User: The target is an SRPBCC family protein from Cyanophyceae.

Target sequence: MMQINTQVTLPFPRPLVYQAYRDHLLELTPYLTNVREIEVKSREEKNPGLHLVLVWHGGGEIPLAARALLSDAMLSWTDITDWHDAEFVTDWQIQTHAFTEAVQCLGKNIFIDNDHQTLIKSQGHLTINPDKIKGVPGFLAGVMAQAVEDYLGQKIEPNFRQLAGAVQQYLQTKTQFI

Starting minibinder: NKALSEFIRLLTAIAIDFQDGLAKRAAAGGGSPKDKKKNAQAEHVLRQLRRINRLLEANREMFSPETRELIRQFRAAL

A model of the two together, with the target as the first chain:
Amino acid sequence: MMQINTQVTLPFPRPLVYQAYRDHLLELTPYLTNVREIEVKSREEKNPGLHLVLVWHGGGEIPLAARALLSDAMLSWTDITDWHDAEFVTDWQIQTHAFTEAVQCLGKNIFIDNDHQTLIKSQGHLTINPDKIKGVPGFLAGVMAQAVEDYLGQKIEPNFRQLAGAVQQYLQTKTQFI
Amino acid sequence: NKALSEFIRLLTAIAIDFQDGLAKRAAAGGGSPKDKKKNAQAEHVLRQLRRINRLLEANREMFSPETRELIRQFRAAL
């Protein structure tokens, strides 16, 4: 199991930052070099709050030789989020499209007002359960799961920071017209 | 069998990605604290992949010729 615990600060008021993540994510795609596409599968307004299901298509920054080895299922994932507007908290869950039963990745984002800026804390965990990897010999499943967990764990913080950078660029563009 | 083949292809892709990163940082001068941290992270994963390759090679008799070719390609990426 790998713990997720990272944070960033954005120089914008919390309602604007929270809204950008919640409502304008597709508009951030031009700023996300590791993401090819974000697809909305469902959007359910809770009034207040939102339940959002997205599919992300990644693989934009890996070498072509590596990408050629991977199926579409290995390059995409489902992102399920519940937005708690009153608390400025998002519960998130990632469902992989390959090895789906073996991968657990979930947590929350907490948006904190900090002197007219926004501190975003992301807290969660990533676990790959070798017992749920079907069709791999038992003596391999554990070491293979650990290697993929270590790999994915090293991608989480940079992706979180890239998304925060995209939100900053987006908001800088929009506030130029106020 | 299909799952094992897909997994070996995944591990090969990871190896290629991290080896590419190591090579690019070395070509660009590669000595900053940020680069040293990224290199250490990549080497950690590559060590785990080399351990897996040794296990696969030690047990090659249980694998099909097609899987053995995937194992060879994996080794070549390490």

Model: All structures and shifts in binding discussed here are computed, and none is confirmed by measurement.

User: What happens to binding in the F7I, M62W mutant?

Model: It likely goes up, so this mutant becomes the template for further changes. In binder helix 1, Ile7 keeps the contacts Phe7 makes with target Phe99 and Met144 but gives up Ile133 and Val148. In helix 2, Met62 lies against target Pro137 and Phe139, whereas Trp62 has no stable partner. Binder Glu6, Ile14 and Phe63 gain contacts, so repacking may explain the result, though neither change can be credited alone.

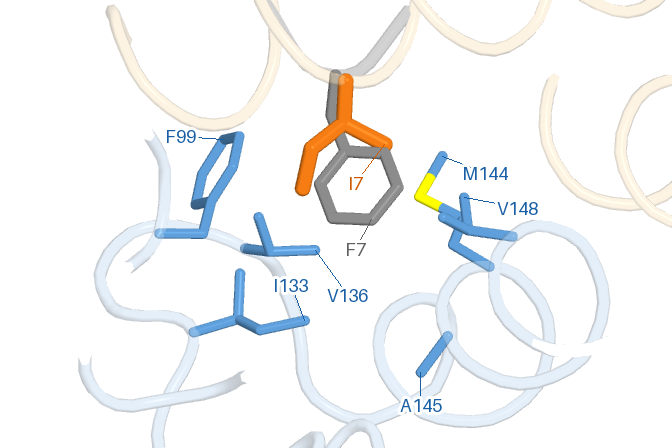
F7I is shown near target Phe99 and Met144, with the old side chain gray, the new one orange and target residues blue. In every panel, a dashed line is a polar contact in that particular model; the text goes by what most predictions agree on, which may be fewer bonds.

User: Judge T12K with I16T: does binding drop?

Model: Yes, it is predicted to drop sharply. In helix 1, Lys12 meets target Leu69 as Thr12 does. Ile16 covers target Ala65 and Ala66, but Thr16 reaches only Ala66, and a smaller, polar side chain probably suits this nonpolar patch poorly.

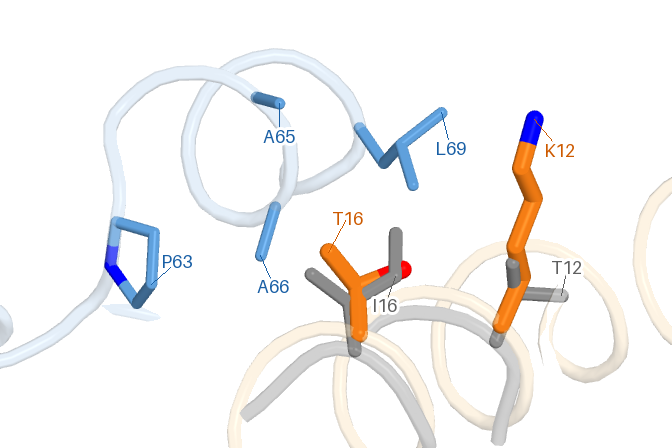
I16T and T12K are shown with target Ala65, Ala66 and Leu69.

User: How should R9E with F63Y rank against the template?

Model: Far below it in predicted binding. Binder position 9 only grazes target Leu69 either way, though its charge reverses. The binder's loop residue Phe63 rests on target Leu140, while Tyr63 hardly reaches it, perhaps because a hydroxyl is unwelcome on that greasy surface.

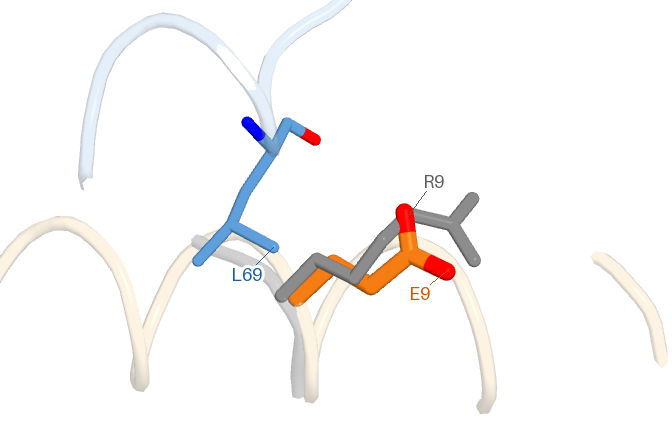
R9E is shown beside target Leu69.

User: Is binding enhanced by A3R with L4I?

Model: No, it is predicted to be greatly diminished. Early in helix 1, Arg3 engages target Phe99, Lys134 and Gly135 more than alanine does. However, Ile4 keeps target Val136 while losing the contact Leu4 has with Met144, so leucine's shape may matter.

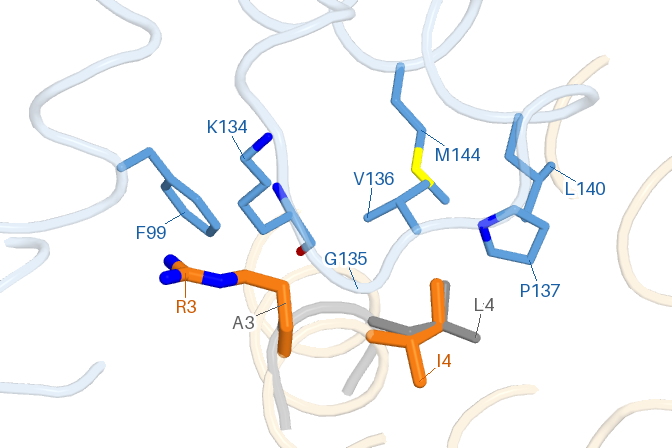
L4I and A3R are shown with target Phe99, Lys134, Val136 and Met144.

User: What happens with L4N and D17L?

Model: Binding likely falls steeply. Asn4 loses leucine's hold on target Val136 and Met144. Further along helix 1, Asp17 makes a hydrogen bond to target Tyr151 and a salt bridge to Lys155. Leu17 adds nonpolar contact but can form neither, so both changes are plausible causes.

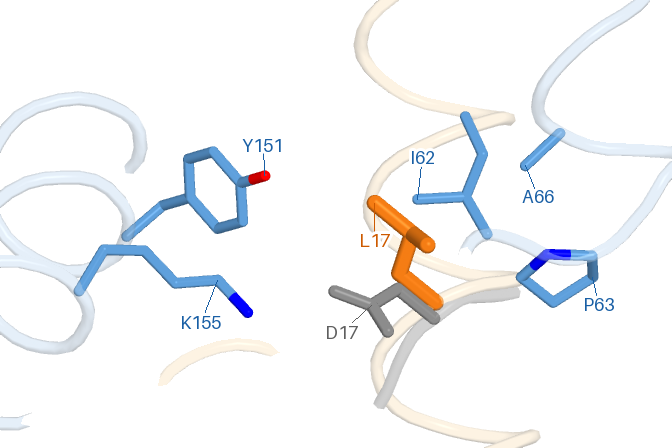
D17L is shown with target Pro63, Tyr151 and Lys155.

User: Does binding drop with N1H and I7M?

Model: No, it is expected to hold steady, and the template stays. At the binder's tip, His1 sits more loosely on target Gly135 than Asn1 does. Met7 keeps target Phe99 and Met144 and adds Ile133, suggesting that this hydrophobic site accepts more than one shape.

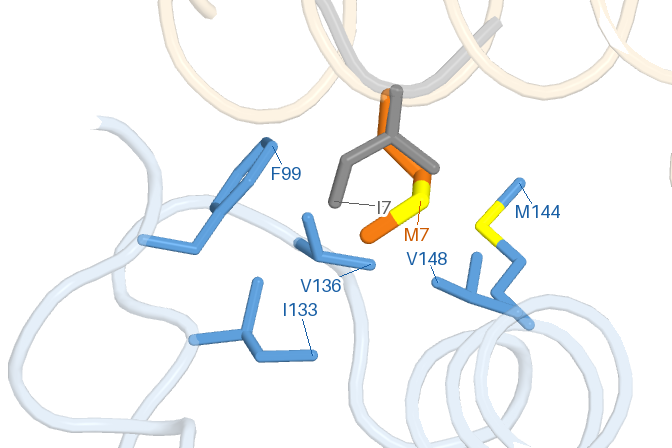
I7M is shown with target Phe99, Ile133 and Met144.

User: Where does the I16V, L56F mutant rank?

Model: Far below the template in predicted binding. In the template, Ile16 touches target Ala65 and Ala66, and Leu56 in helix 2 touches target Leu140. The mutant cannot be placed reliably on the target, so contacts cannot explain the loss.

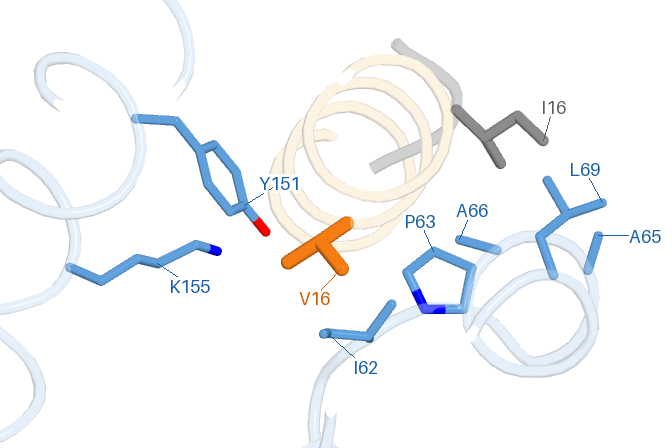
I16V is overlaid on the template's pose, near target Pro63, Ala65 and Ala66.

User: Do D17Y and H44R enhance binding?

Model: No, modelled binding is much diminished. Tyr17 touches target Tyr151 but lacks aspartate's hydrogen bond to it and the salt bridge to Lys155. In helix 2, His44 hydrogen-bonds to target Asp150, which Arg44 only brushes despite its favorable charge. Well-placed polar groups seem to matter more here than bulk.

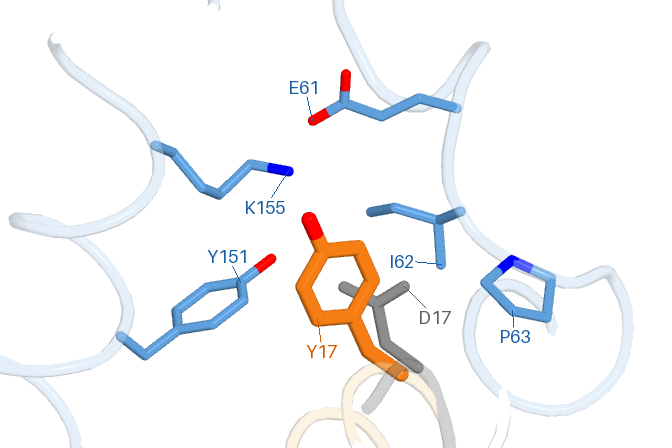
D17Y is shown with target Pro63, Tyr151 and Lys155.

User: What becomes of binding with A3L and I7A?

Model: It likely goes down a long way. Leu3 gains contact with target Lys134 and Gly135, but shrinking Ile7 to alanine loses target Phe99 and leaves only Met144. Alanine probably underfills that hydrophobic site.

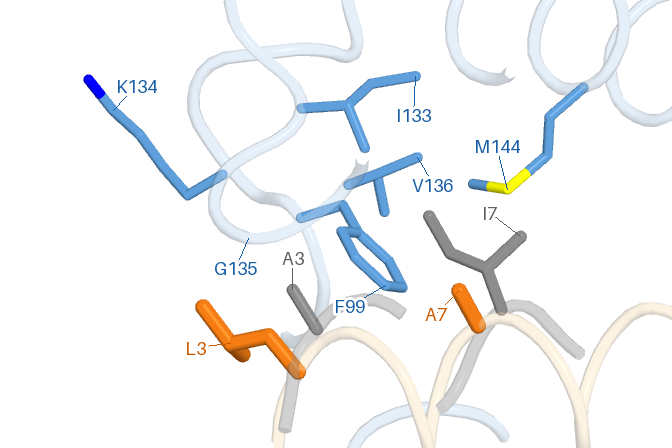
I7A and A3L are shown with target Phe99, Lys134, Gly135 and Met144.

User: Judge A42T with N59L: does binding drop?

Model: Yes, it is predicted to drop. These helix 2 positions keep their partners, with 42 skimming target Gln154 and 59 lying against target Phe139. Binder Phe63 loses target Leu140, but the contacts offer no clear explanation.

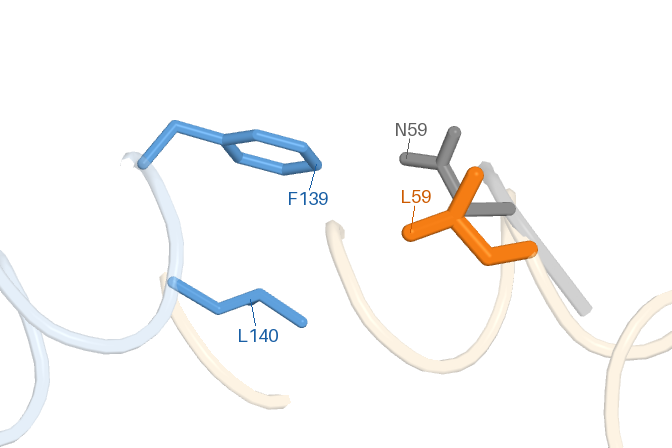
N59L is shown with target Phe139 and Leu140.

User: How does D20L with Q48N compare with the template?

Model: It ranks far lower in computed binding. Binder Asp20 touches target Pro63, while binder Gln48 meets target Ala147 and hydrogen-bonds to Asp150. Neither replacement holds a lasting contact, the binder shifts, and its Gln41 loses target Gln154. Asparagine may be too short to reach, though D20L could also be responsible.

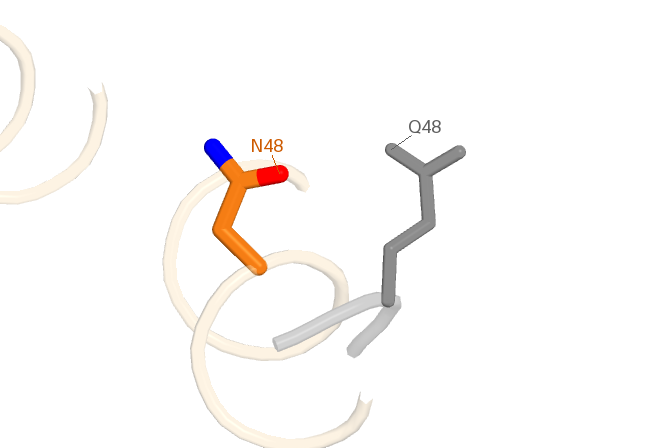
Q48N is shown with the old binder laid onto the new pose and no target residue near enough to draw.

User: Is binding enhanced by L10S with I52L?

Model: No, the prediction is a large loss. Leu10 in helix 1 nestles among target Leu70, Met74 and Val148, a hydrophobic cluster that the small, polar Ser10 scarcely reaches. Leu52 in helix 2 keeps isoleucine's contacts with target Val143 and Met144. That points toward L10S without clearing I52L.

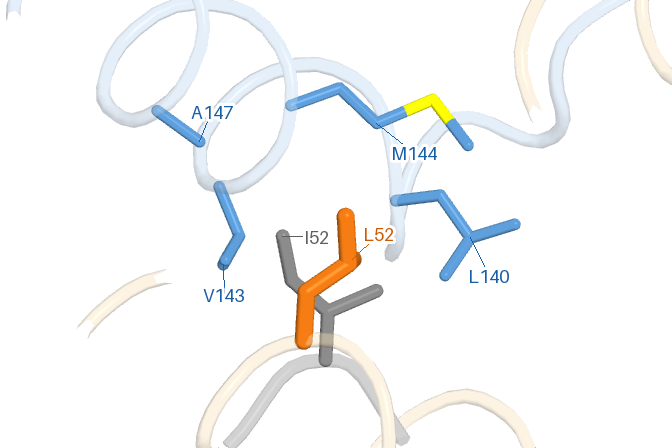
I52L is shown with target Val143 and Met144.

User: What happens with L4F and I52L?

Model: Binding likely falls sharply. The template's Leu4 and Ile52 both touch target Met144, but the mutant's placement is too uncertain to read new contacts. Since both mutants carrying I52L fare badly, even this conservative change may be costly.

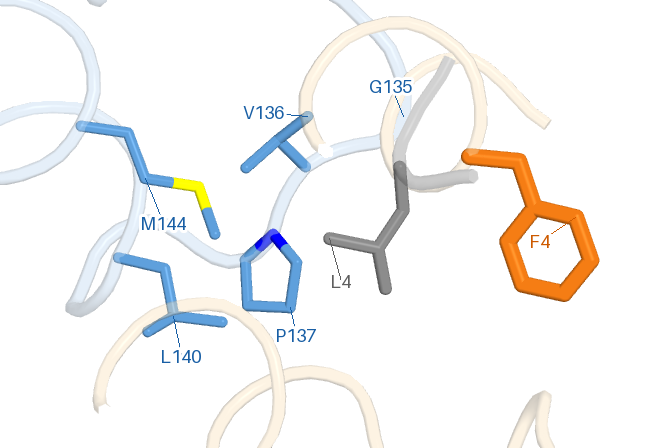
L4F is overlaid on the template's pose, near target Val136, Pro137 and Met144.

User: Does binding drop with N1S and F18L?

Model: No, it is predicted to climb, and this mutant becomes the template. Ser1 keeps asparagine's contact with target Gly135 and adds a hydrogen bond to its backbone. Leu18 in helix 1 lies against target Tyr151, as Phe18 does. Binder Ala3 and Ala13 also gain target Gly135 and Leu69, respectively. The new bond or the smaller side chain could each contribute.

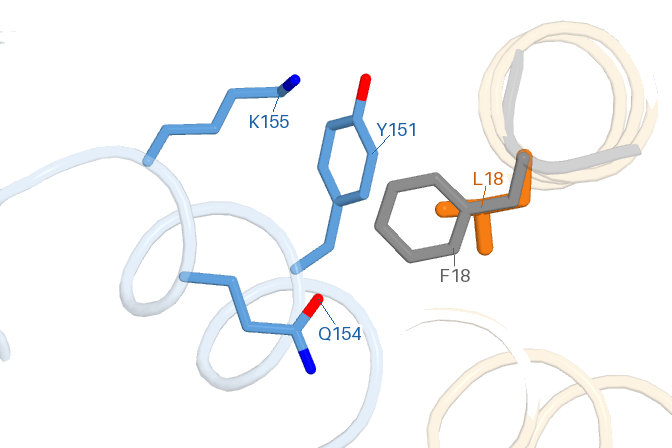
F18L is shown with target Tyr151, Gln154 and Lys155.

User: How should A3H with I16Y rank against this template?

Model: About level in predicted binding, so neither change is kept. His3 touches target Lys134 instead of Gly135. Tyr16 retains target Ala65 and Ala66 and trades Pro63 for Leu69, suggesting room for a larger side chain.

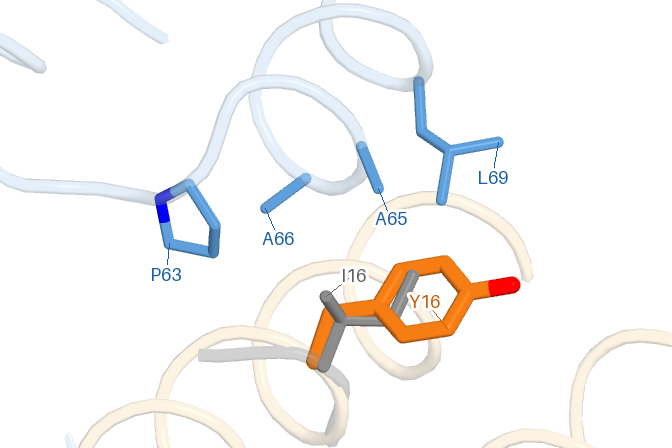
I16Y is shown with target Pro63, Ala65, Ala66 and Leu69.

User: Is binding enhanced by I16M with D17N?

Model: No, it is modelled as essentially unaltered, and the template stays. Met16 also trades target Pro63 for Leu69. Asn17 loses the salt bridge to target Lys155 but keeps the hydrogen bond to Tyr151. Leu17 and Tyr17 lose both, so the hydrogen bond may matter more than the charge.

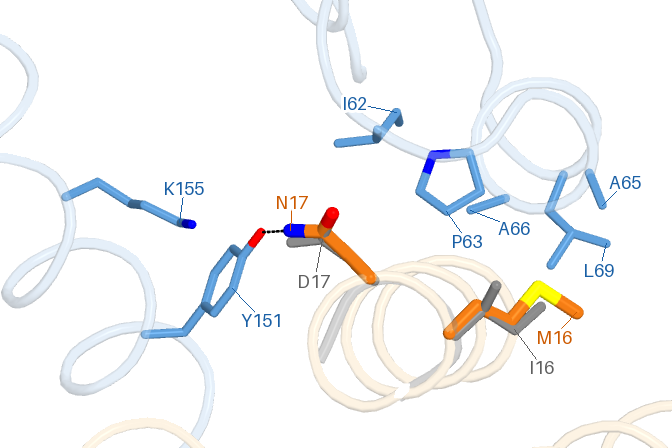
D17N and I16M are shown with target Pro63, Leu69, Tyr151 and Lys155.

User: Which design is best overall, and what does this target want?

Model: The best carries N1S, F7I, F18L and M62W. Its modelled interface is confident, and its predicted binding is far better than the start's.

Its sequence: SKALSEIIRLLTAIAIDLQDGLAKRAAAGGGSPKDKKKNAQAEHVLRQLRRINRLLEANREWFSPETRELIRQFRAAL

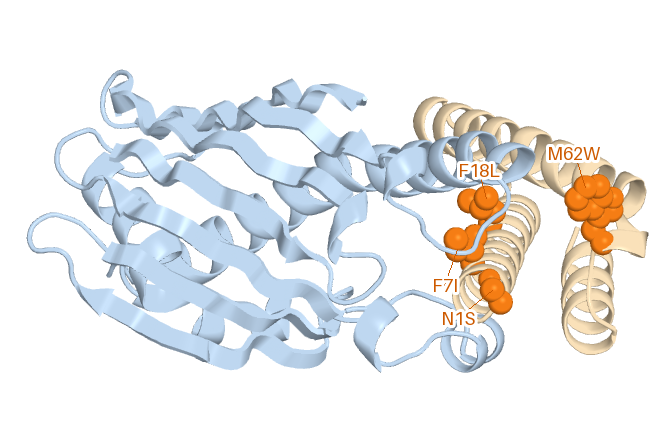
The whole complex is shown with the target pale blue, the binder pale orange and side chains that differ from the start as orange spheres.

User: What should a designer take from this?

Model: Because the changes come in pairs, preferences at single positions are inferences. Along binder helix 1, the predictions favor substantial nonpolar side chains: Leu4 by target Val136, isoleucine or methionine at 7 against target Phe99 and Met144, Leu10 against target Leu70 and Met74, and Leu18 on target Tyr151. Position 16 accepts isoleucine, methionine or tyrosine over target Ala65 and Ala66. They also favor keeping binder Ile52, Leu56, Asn59 and Phe63 along the target's hydrophobic stretch from Phe139 to Met144.

The favored polar links are binder Ser1 to the backbone of target Gly135, aspartate or asparagine at 17 to target Tyr151, and binder His44 and Gln48 to target Asp150. The predictions argue against small side chains at binder positions 7, 10 and 16, replacing Leu4 or Ile52, and giving up the hydrogen bonds at 17, 44 and 48.